The target was a nucleotidyltransferase domain-containing protein from Synechococcales.

Target sequence: MAALSTLGRIRQARHESWLADLRRKTEEVGQACVKQGIGIEQVLLFGSRARGDFDGHSDVDLIAVGTTQQDAEAVADALADAHLGDDLIAMSRESWQRKARASHPTWRATFSEAVPIFQRGS

Starting nanobody (VHH) binder, numbered sequentially along the chain: QVQLQESGGGLVQPGGSLRLSCAASGFKVRHRWMSWVRQAPGEGREWVSTIKRKGGETYYADSVEGRFTIARDNVKNTLYLLMDSLKSDDTAVYYCARLTEFKGHIEYEYWGQGTQVTVSS

Structure prediction before any mutation:
């Protein structure tokens, strides 16, 4: 791995620790959703925090994917109740698949950088 | 089945007050950006007020600031617009909307049916 500056190494370590903490907390919410019969499929991080080019003031942007739109809404509410995510987008599986295949440049870039932080069955 | 249903409109004299309600189902209003938007006859839609999800910050159009208050009741899962010092220019259909913010763009995801407010001249 190429050497990083001292400040760069500190930022990388903080990001890795922050992401691990986010994954742990999101896993807890996801398992609670599963126990409640909510059709959670995945949760994804996007935006500057997914890219790793954030500072401490950057928003935490999450996408909640559920089997149905109703499931996705329930997942987003559960994440918000757990104080995860500043901006939450709720998508059904169908909506997620449709937007991921879209040619629109903004959505294409968003999906290419999205980082799964919970996946059903993991 | 996200749904928004407005109520509380009516006929009121200038200087009067009204409280509009927007009952939400399928999601918790405290977890979303919510807005009121109005449309007078023969005109385009005009943004009135927004309440942010996090922090609960509120924003108002210049034309209503100081007279209108956006609020929410998390127990009833209801958004409100408290309108004071009403003027004839406030006559419009008022819509409740849920928003999403994405890369600095605000998009209206869901709309209610609207409730008519009429301020007599």
């Amino acid at each position: 791995m190429a050497a990083l500056s001292t400040l760069g190494r500190i930022r990388q370590a903080r990001h890795e620790s922050w992401l691990a903490d986010l994954r742990r907390k999101t896993e807890e919410v996801g398992q609670a959703c599963v126990k409640q019969g909510i059709g959670i499929e995945q949760v994804l991080l996007f935006g500057s925090r997914a890219r790793g080019d954030f500072d401490g003031h950057s928003d935490v942007d999450l996408i909640a994917v559920g089997t149905t739109q109703q499931d996705a809404e329930a997942v987003a509410d559960a994440l918000a109740d757990a104080h995860l995510g500043d901006d939450l987008i709720a998508m059904s599986r169908e909506s997620w698949q449709r937007k991921a295949r879209a040619s629109h440049p903004t959505w294409r870039a968003t999906f290419s950088e999205a980082v799964p932080i919970f996946q059903r069955g993991s | 089945q996200v749904q928004l249903q407005e109520s509380g409109g009516g006929l009121v004299q200038p200087g009067g007050s009204l409280r509009l309600s927007c009952a939400a189902s399928g999601f918790k209003v405290r977890h979303r950006w919510m807005s009121w938007v109005r449309q007078a006859p023969g005109e385009g839609r005009e943004w009135v007020s927004t309440i942010k999800r996090k922090g609960g910050e509120t924003y108002y159009a210049d034309s209503v600031e100081g007279r209108f208050t956006i609020a929410r009741d998390n127990v009833k899962n209801t958004l409100y617009l408290l309108m004071d010092s009403l003027k004839s220019d406030d006559t419009a259909v008022y819509y409740c909307a849920r928003l999403t913010e994405f890369k600095g763009h605000i998009e209206y995801e869901y709309w209610g049916q609207g409730t008519q407010v009429t301020v007599s001249s």

All structures and outcomes described here were computed predictions, not experimental measurements.

## Variant 1

Bearing G26→K + H31→I + R32→K + Y110→R, the binder was predicted to bind far less strongly than the starting design, which remained the running best. In the binder's CDR1 loop, H31 had rested against the target's helical residues D77, A80 and D81 and hydrogen-bonded to D81, while R32 had formed salt bridges with target E73 and D77. Binder G26 and Y110 had only grazed the surface. The variant had no reliable modelled pose, and no single mutation could be blamed.

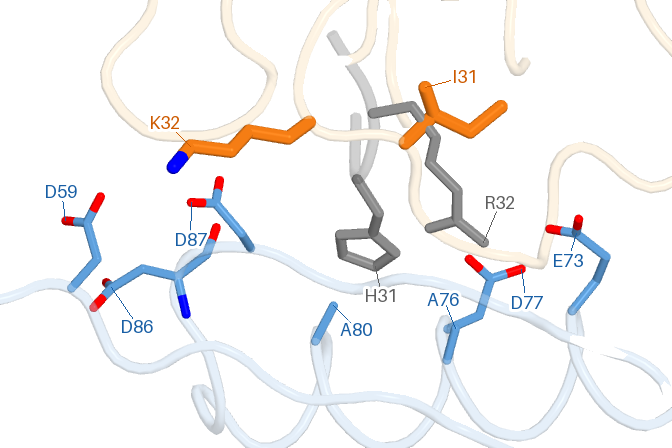
R32→K and H31→I, laid onto the earlier pose near target E73, D77 and A80, with old side chains gray, new ones orange and target residues blue. Dashes in these pictures mark polar contacts in a single prediction; the text counts only contacts that most of the models share.

## Variant 2

In simulations of the complex, the R32→Y variant was predicted to bind far less favorably than the running best and could not be placed with confidence. Neutral tyrosine cannot form arginine's salt bridges with target E73 and D77, which probably explained the loss.

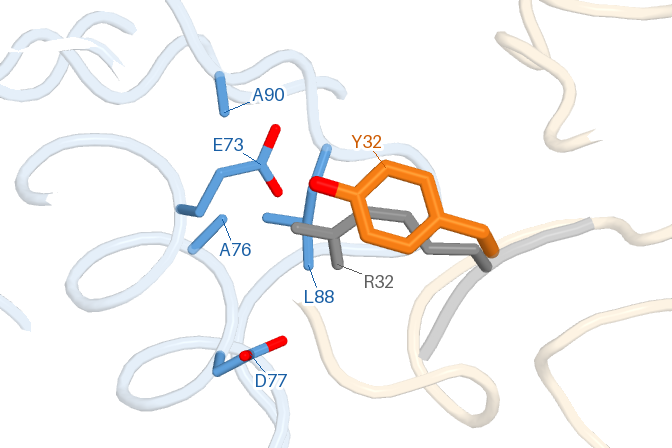
R32→Y, laid onto the earlier pose near target E73, A76 and D77.

## Variant 3

The K103→P form was predicted to grip the target about as tightly as the running best and was not kept. This CDR3 lysine had brushed target T106 and T110, and proline brushed only T106. Nearby contacts shifted: binder T100 and F102 settled against target I89, while F102 left target T106. The gains and losses may have balanced.

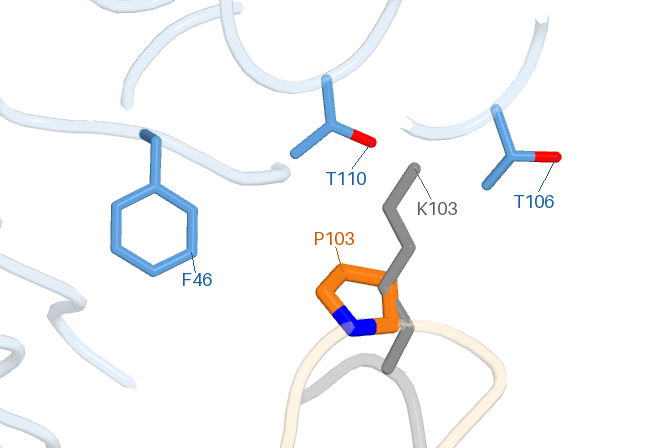
K103→P with target F46, T106 and T110.

## Variant 4

With R32→D, the binder was expected to bind far less strongly than the running best, and no dependable pose emerged. Aspartate put a negative charge where arginine had paired with target E73 and D77, plausibly turning attraction into repulsion.

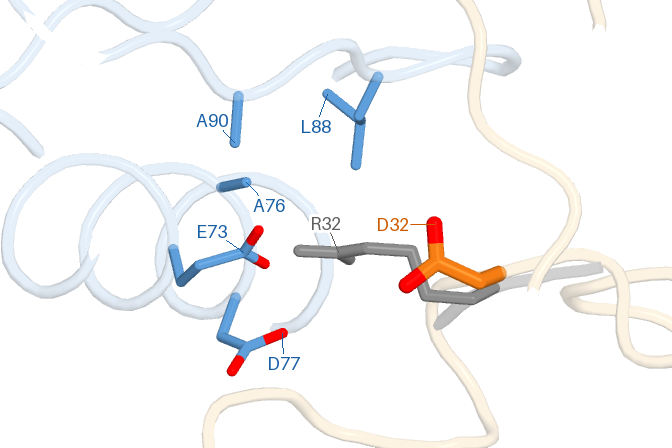
R32→D, overlaid on the earlier pose near target E73, A76 and D77.

## Variant 5

In the simulated complex, the R32→K variant was computed to bind far less favorably than the running best, and its placement was uncertain. Lysine kept the positive charge, so charge alone seemed insufficient opposite target E73 and D77. Arginine's longer reach and flat guanidinium group, which donates hydrogen bonds in several directions, probably mattered too.

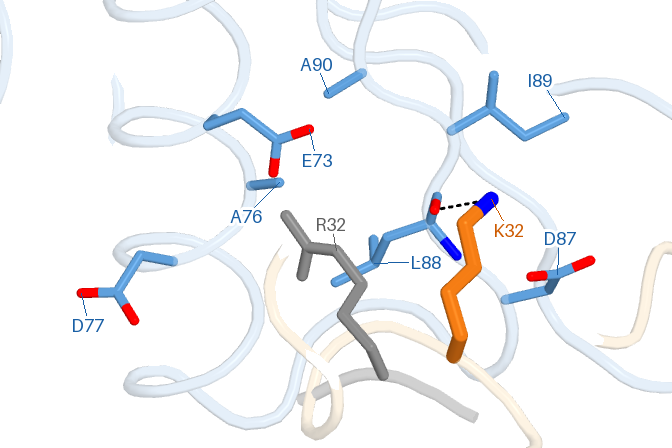
R32→K with target E73, A76 and D77.

## Variant 6

The F102→L form gripped the target more tightly in the predictions and became the running best. In CDR3, phenylalanine had lain against target F46, T106 and T110; leucine kept F46 and T106 and met W107 in place of T110. Binder E101 also ceased to sit near the like-charged target D59. A better fit of the smaller, branched side chain, reduced repulsion, or both could have produced the gain.

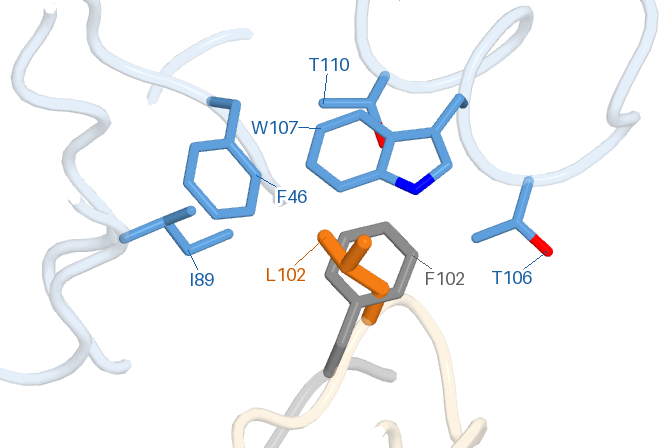
F102→L with target F46, T106, W107 and T110.

## Variant 7

Bearing R32→Y, now alongside L102, the binder was predicted to bind far less strongly than the running best. In that design the arginine had bridged only to target E73, yet replacing it again left no reliable pose. The improved CDR3 apparently could not make up for this loss in CDR1.

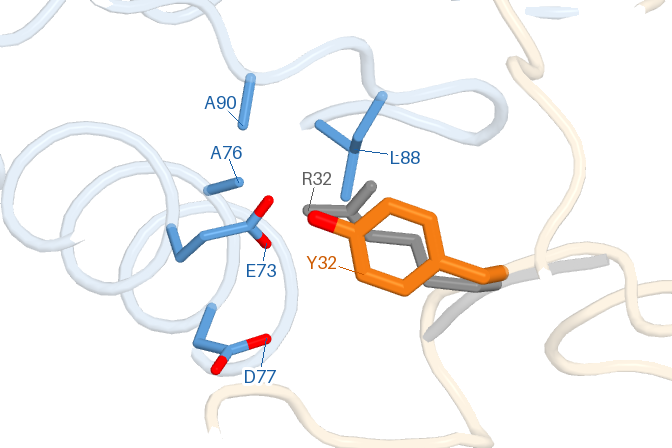
R32→Y, superposed on the earlier pose near target E73, D77 and L88.

## Variant 8

In simulations, the G26→S + F27→Q + R98→S + Y110→F variant was predicted to bind far less favorably than the running best and gave no trustworthy arrangement on the target. Binder G26, F27 and Y110 had made only glancing contact around target E73, whereas R98 in CDR3 had formed a salt bridge with it. Losing that bridge was a plausible cause, although R98→S was never tested alone.

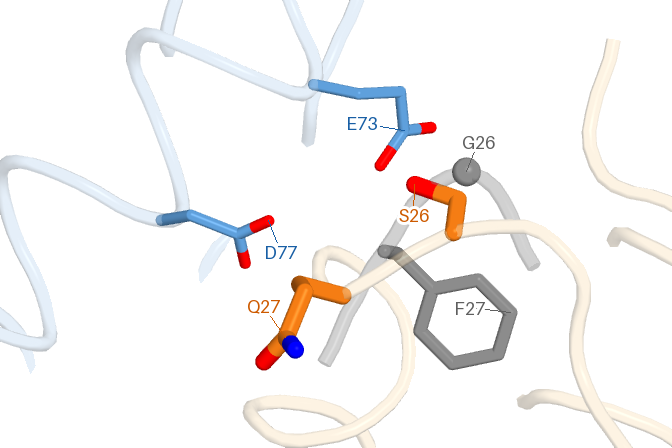
F27→Q and G26→S, laid onto the earlier pose near target E73 and D77.

## Variant 9

The F27→M form was computed to grip less tightly than the running best. Both side chains skimmed target E73 and D77, and the variant even gained a salt bridge from binder R32 to target D77 and packing of binder L102 against target T110. The contacts therefore did not explain the result. The aromatic ring may have helped support CDR1 itself.

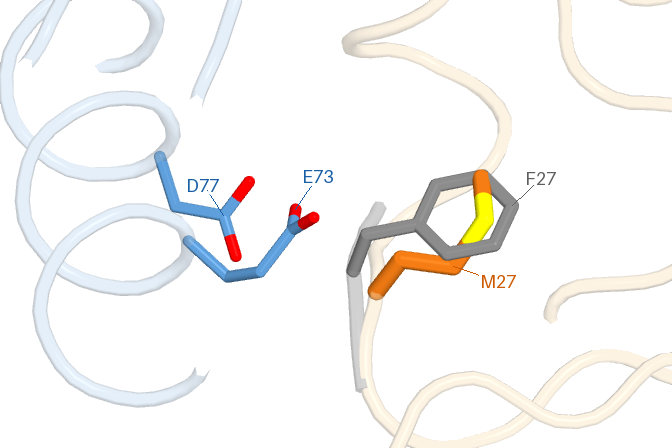
F27→M with target E73 and D77.

## Variant 10

Carrying K103→M, the binder had roughly unchanged predicted strength, and the running best stood. In that design, the lysine had formed a salt bridge with target E113 while lying near the positive target R51. Methionine gave up both attraction and repulsion, perhaps an even trade, and rested against target T106 and A109. Binder T100 and the backbone of binder E101 also gained hydrogen bonds to target D87.

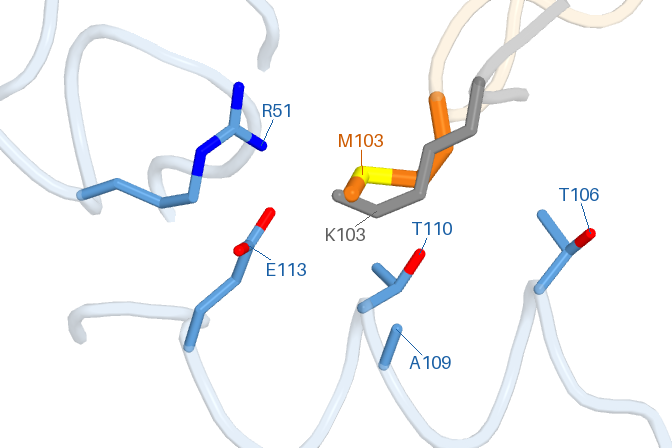
K103→M with target R51, T106, A109 and E113.

## Variant 11

In simulations of the complex, the R32→W + R53→Y + E101→N + K103→Y variant was computed to bind far less favorably than the running best, with no convincing pose. The mutations removed the binder's R32 and K103 salt bridges and neutralized E101, which had sat near the like-charged target D87. They also replaced R53 in CDR2, which had hydrogen-bonded to the target backbone at G85 and D86. Earlier single mutations suggested that losing R32 could have sufficed, so the others could not be judged.

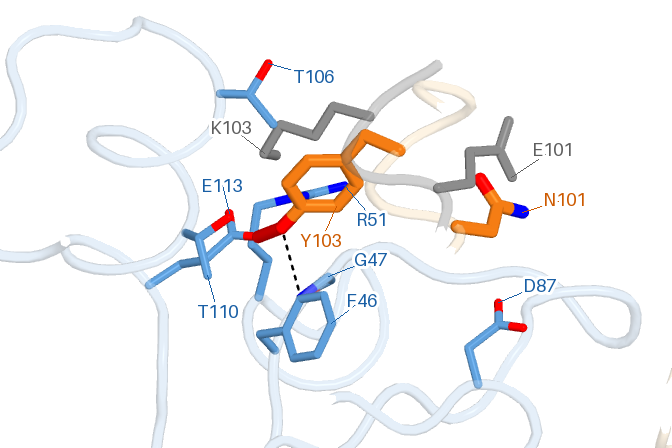
K103→Y and E101→N with target R51, D87, T106 and E113.

## Variant 12

The K103→A form was expected to grip about as tightly as the running best and was not carried forward. Alanine lost the bridge to target E113, escaped the like charge of target R51 and only grazed target T106. As with proline and methionine, the lysine appeared to offer little net benefit.

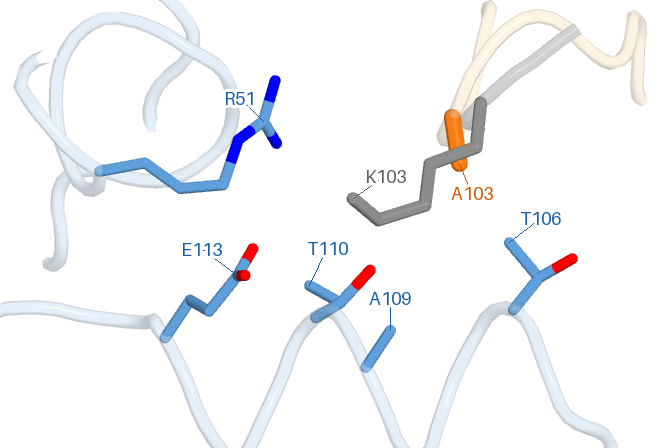
K103→A with target R51, T106 and E113.

## Variant 13

Bearing T100→F, the binder was predicted to bind far more strongly and became the running best, retaining L102. The small CDR3 threonine had scarcely reached target L88 and I89, whereas phenylalanine packed against target I89, on a strand, and W107, on a helix. The ring probably buried hydrophobic surface that threonine had left uncovered. Binder R32 also regained its salt bridge with target D77, and binder L102 met target T110.

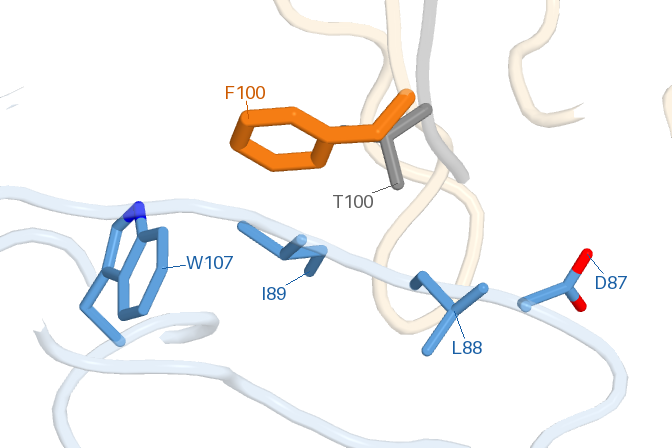
T100→F with target L88, I89 and W107.

## Variant 14

In simulations of the complex, the W33→N + E101→I + K103→R + E109→D variant was predicted to bind more favorably than the running best and replaced it. Binder N33 preserved tryptophan's hydrogen bond to target D87, R103 kept the lysine's contacts, and D109 lost a faint contact with target A90. Binder E101 had lacked a steady partner, whereas I101 made a backbone hydrogen bond to target D87. Removing a negative charge near that aspartate may have helped, but no mutation was isolated.

Elsewhere, binder H31 gained a hydrogen bond to target D77, while binder R32 and K54 lost their respective salt bridges with target D77 and D86.

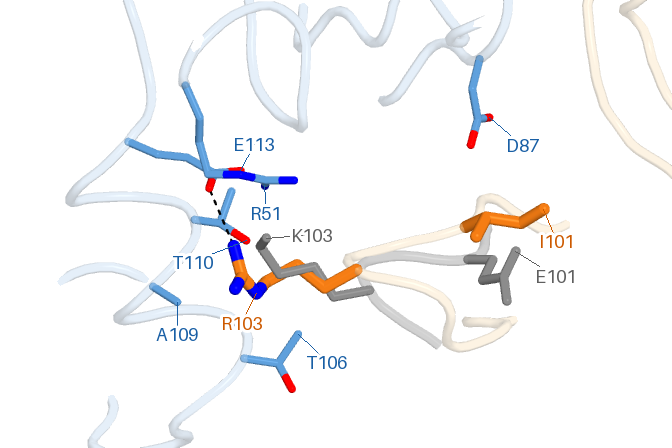
K103→R and E101→I with target R51, D87, T106 and E113.

## Variant 15

The I101→M form gripped about as tightly as the running best in the predictions, so isoleucine stayed. Both residues hydrogen-bonded to target D87 through the backbone, which probably made the choice between these hydrophobic side chains unimportant.

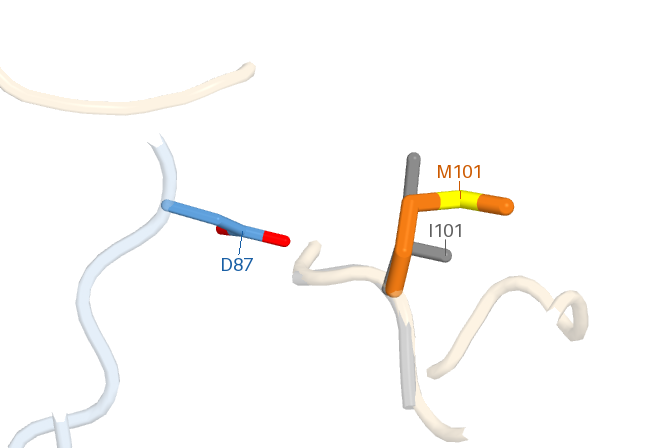
I101→M with target D87.

## Variant 16

With R30→K + R32→N + R53→E + Y110→R, the binder was predicted to bind far less strongly than the running best and could not be reliably positioned. Binder R30 and R32 had bridged to target D81 and E73, respectively, while binder Y110 had been peripheral. Binder R53 had lain against target A80, D86 and L88 and hydrogen-bonded to the G85 backbone. Losing R32 and placing glutamate beside target D86 were both likely liabilities, although their effects could not be separated.

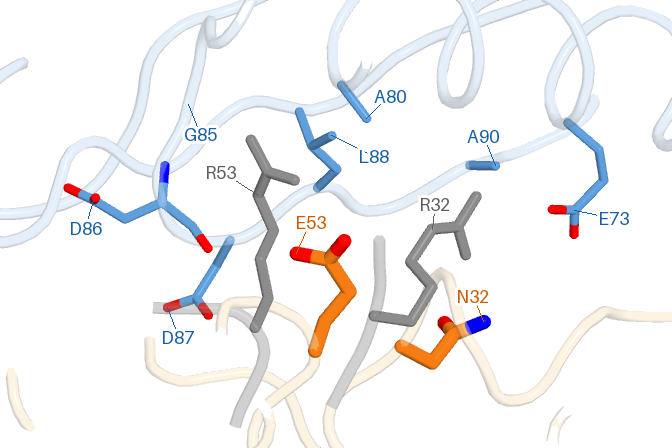
R53→E and R32→N, laid onto the earlier pose near target E73, G85, D86 and L88.

## The final design

Variant 14 was the best overall and was predicted to bind far more strongly than the starting design. It carried W33→N + T100→F + E101→I + F102→L + K103→R + E109→D.

Final sequence: QVQLQESGGGLVQPGGSLRLSCAASGFKVRHRNMSWVRQAPGEGREWVSTIKRKGGETYYADSVEGRFTIARDNVKNTLYLLMDSLKSDDTAVYYCARLFILRGHIEYDYWGQGTQVTVSS

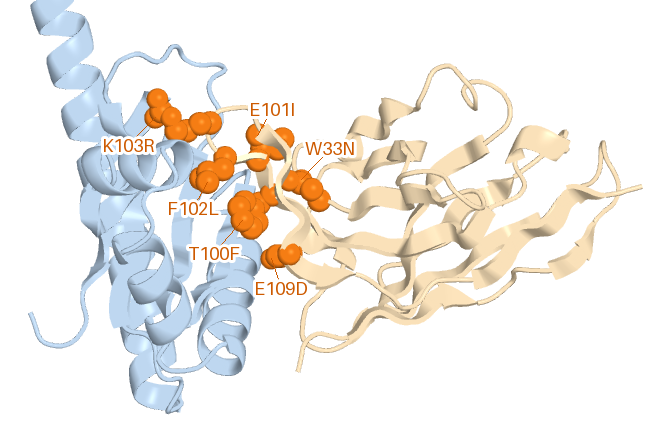
The whole final complex, with the target pale blue, the binder pale orange and side chains that differ from the start as orange spheres.

## What the predictions favored

The predictions favored positive and hydrogen-bonding side chains opposite the target's acidic residues. Binder K28, R30, H31, R32 and R98 engaged the target helix bearing E73, D77 and D81. Binder R53 and K54 met the target loops around D86 and D59, while binder N33 and the backbone of I101 hydrogen-bonded to target D87. The evidence was firmest for arginine at position 32, where even lysine fared far worse; the case for the others rested mainly on modelled contacts.

Opposite the target's hydrophobic F46, I89 and W107, the predictions favored an aromatic phenylalanine at binder position 100 and leucine over phenylalanine at 102, each supported by a single mutation. Binder position 101 accepted isoleucine or methionine, and 103 tolerated very different side chains. The changes to avoid were replacing binder R32, exchanging binder F27 for methionine despite its slight contact and, more tentatively, removing binder R53 or R98 or setting acidic side chains against the target's own.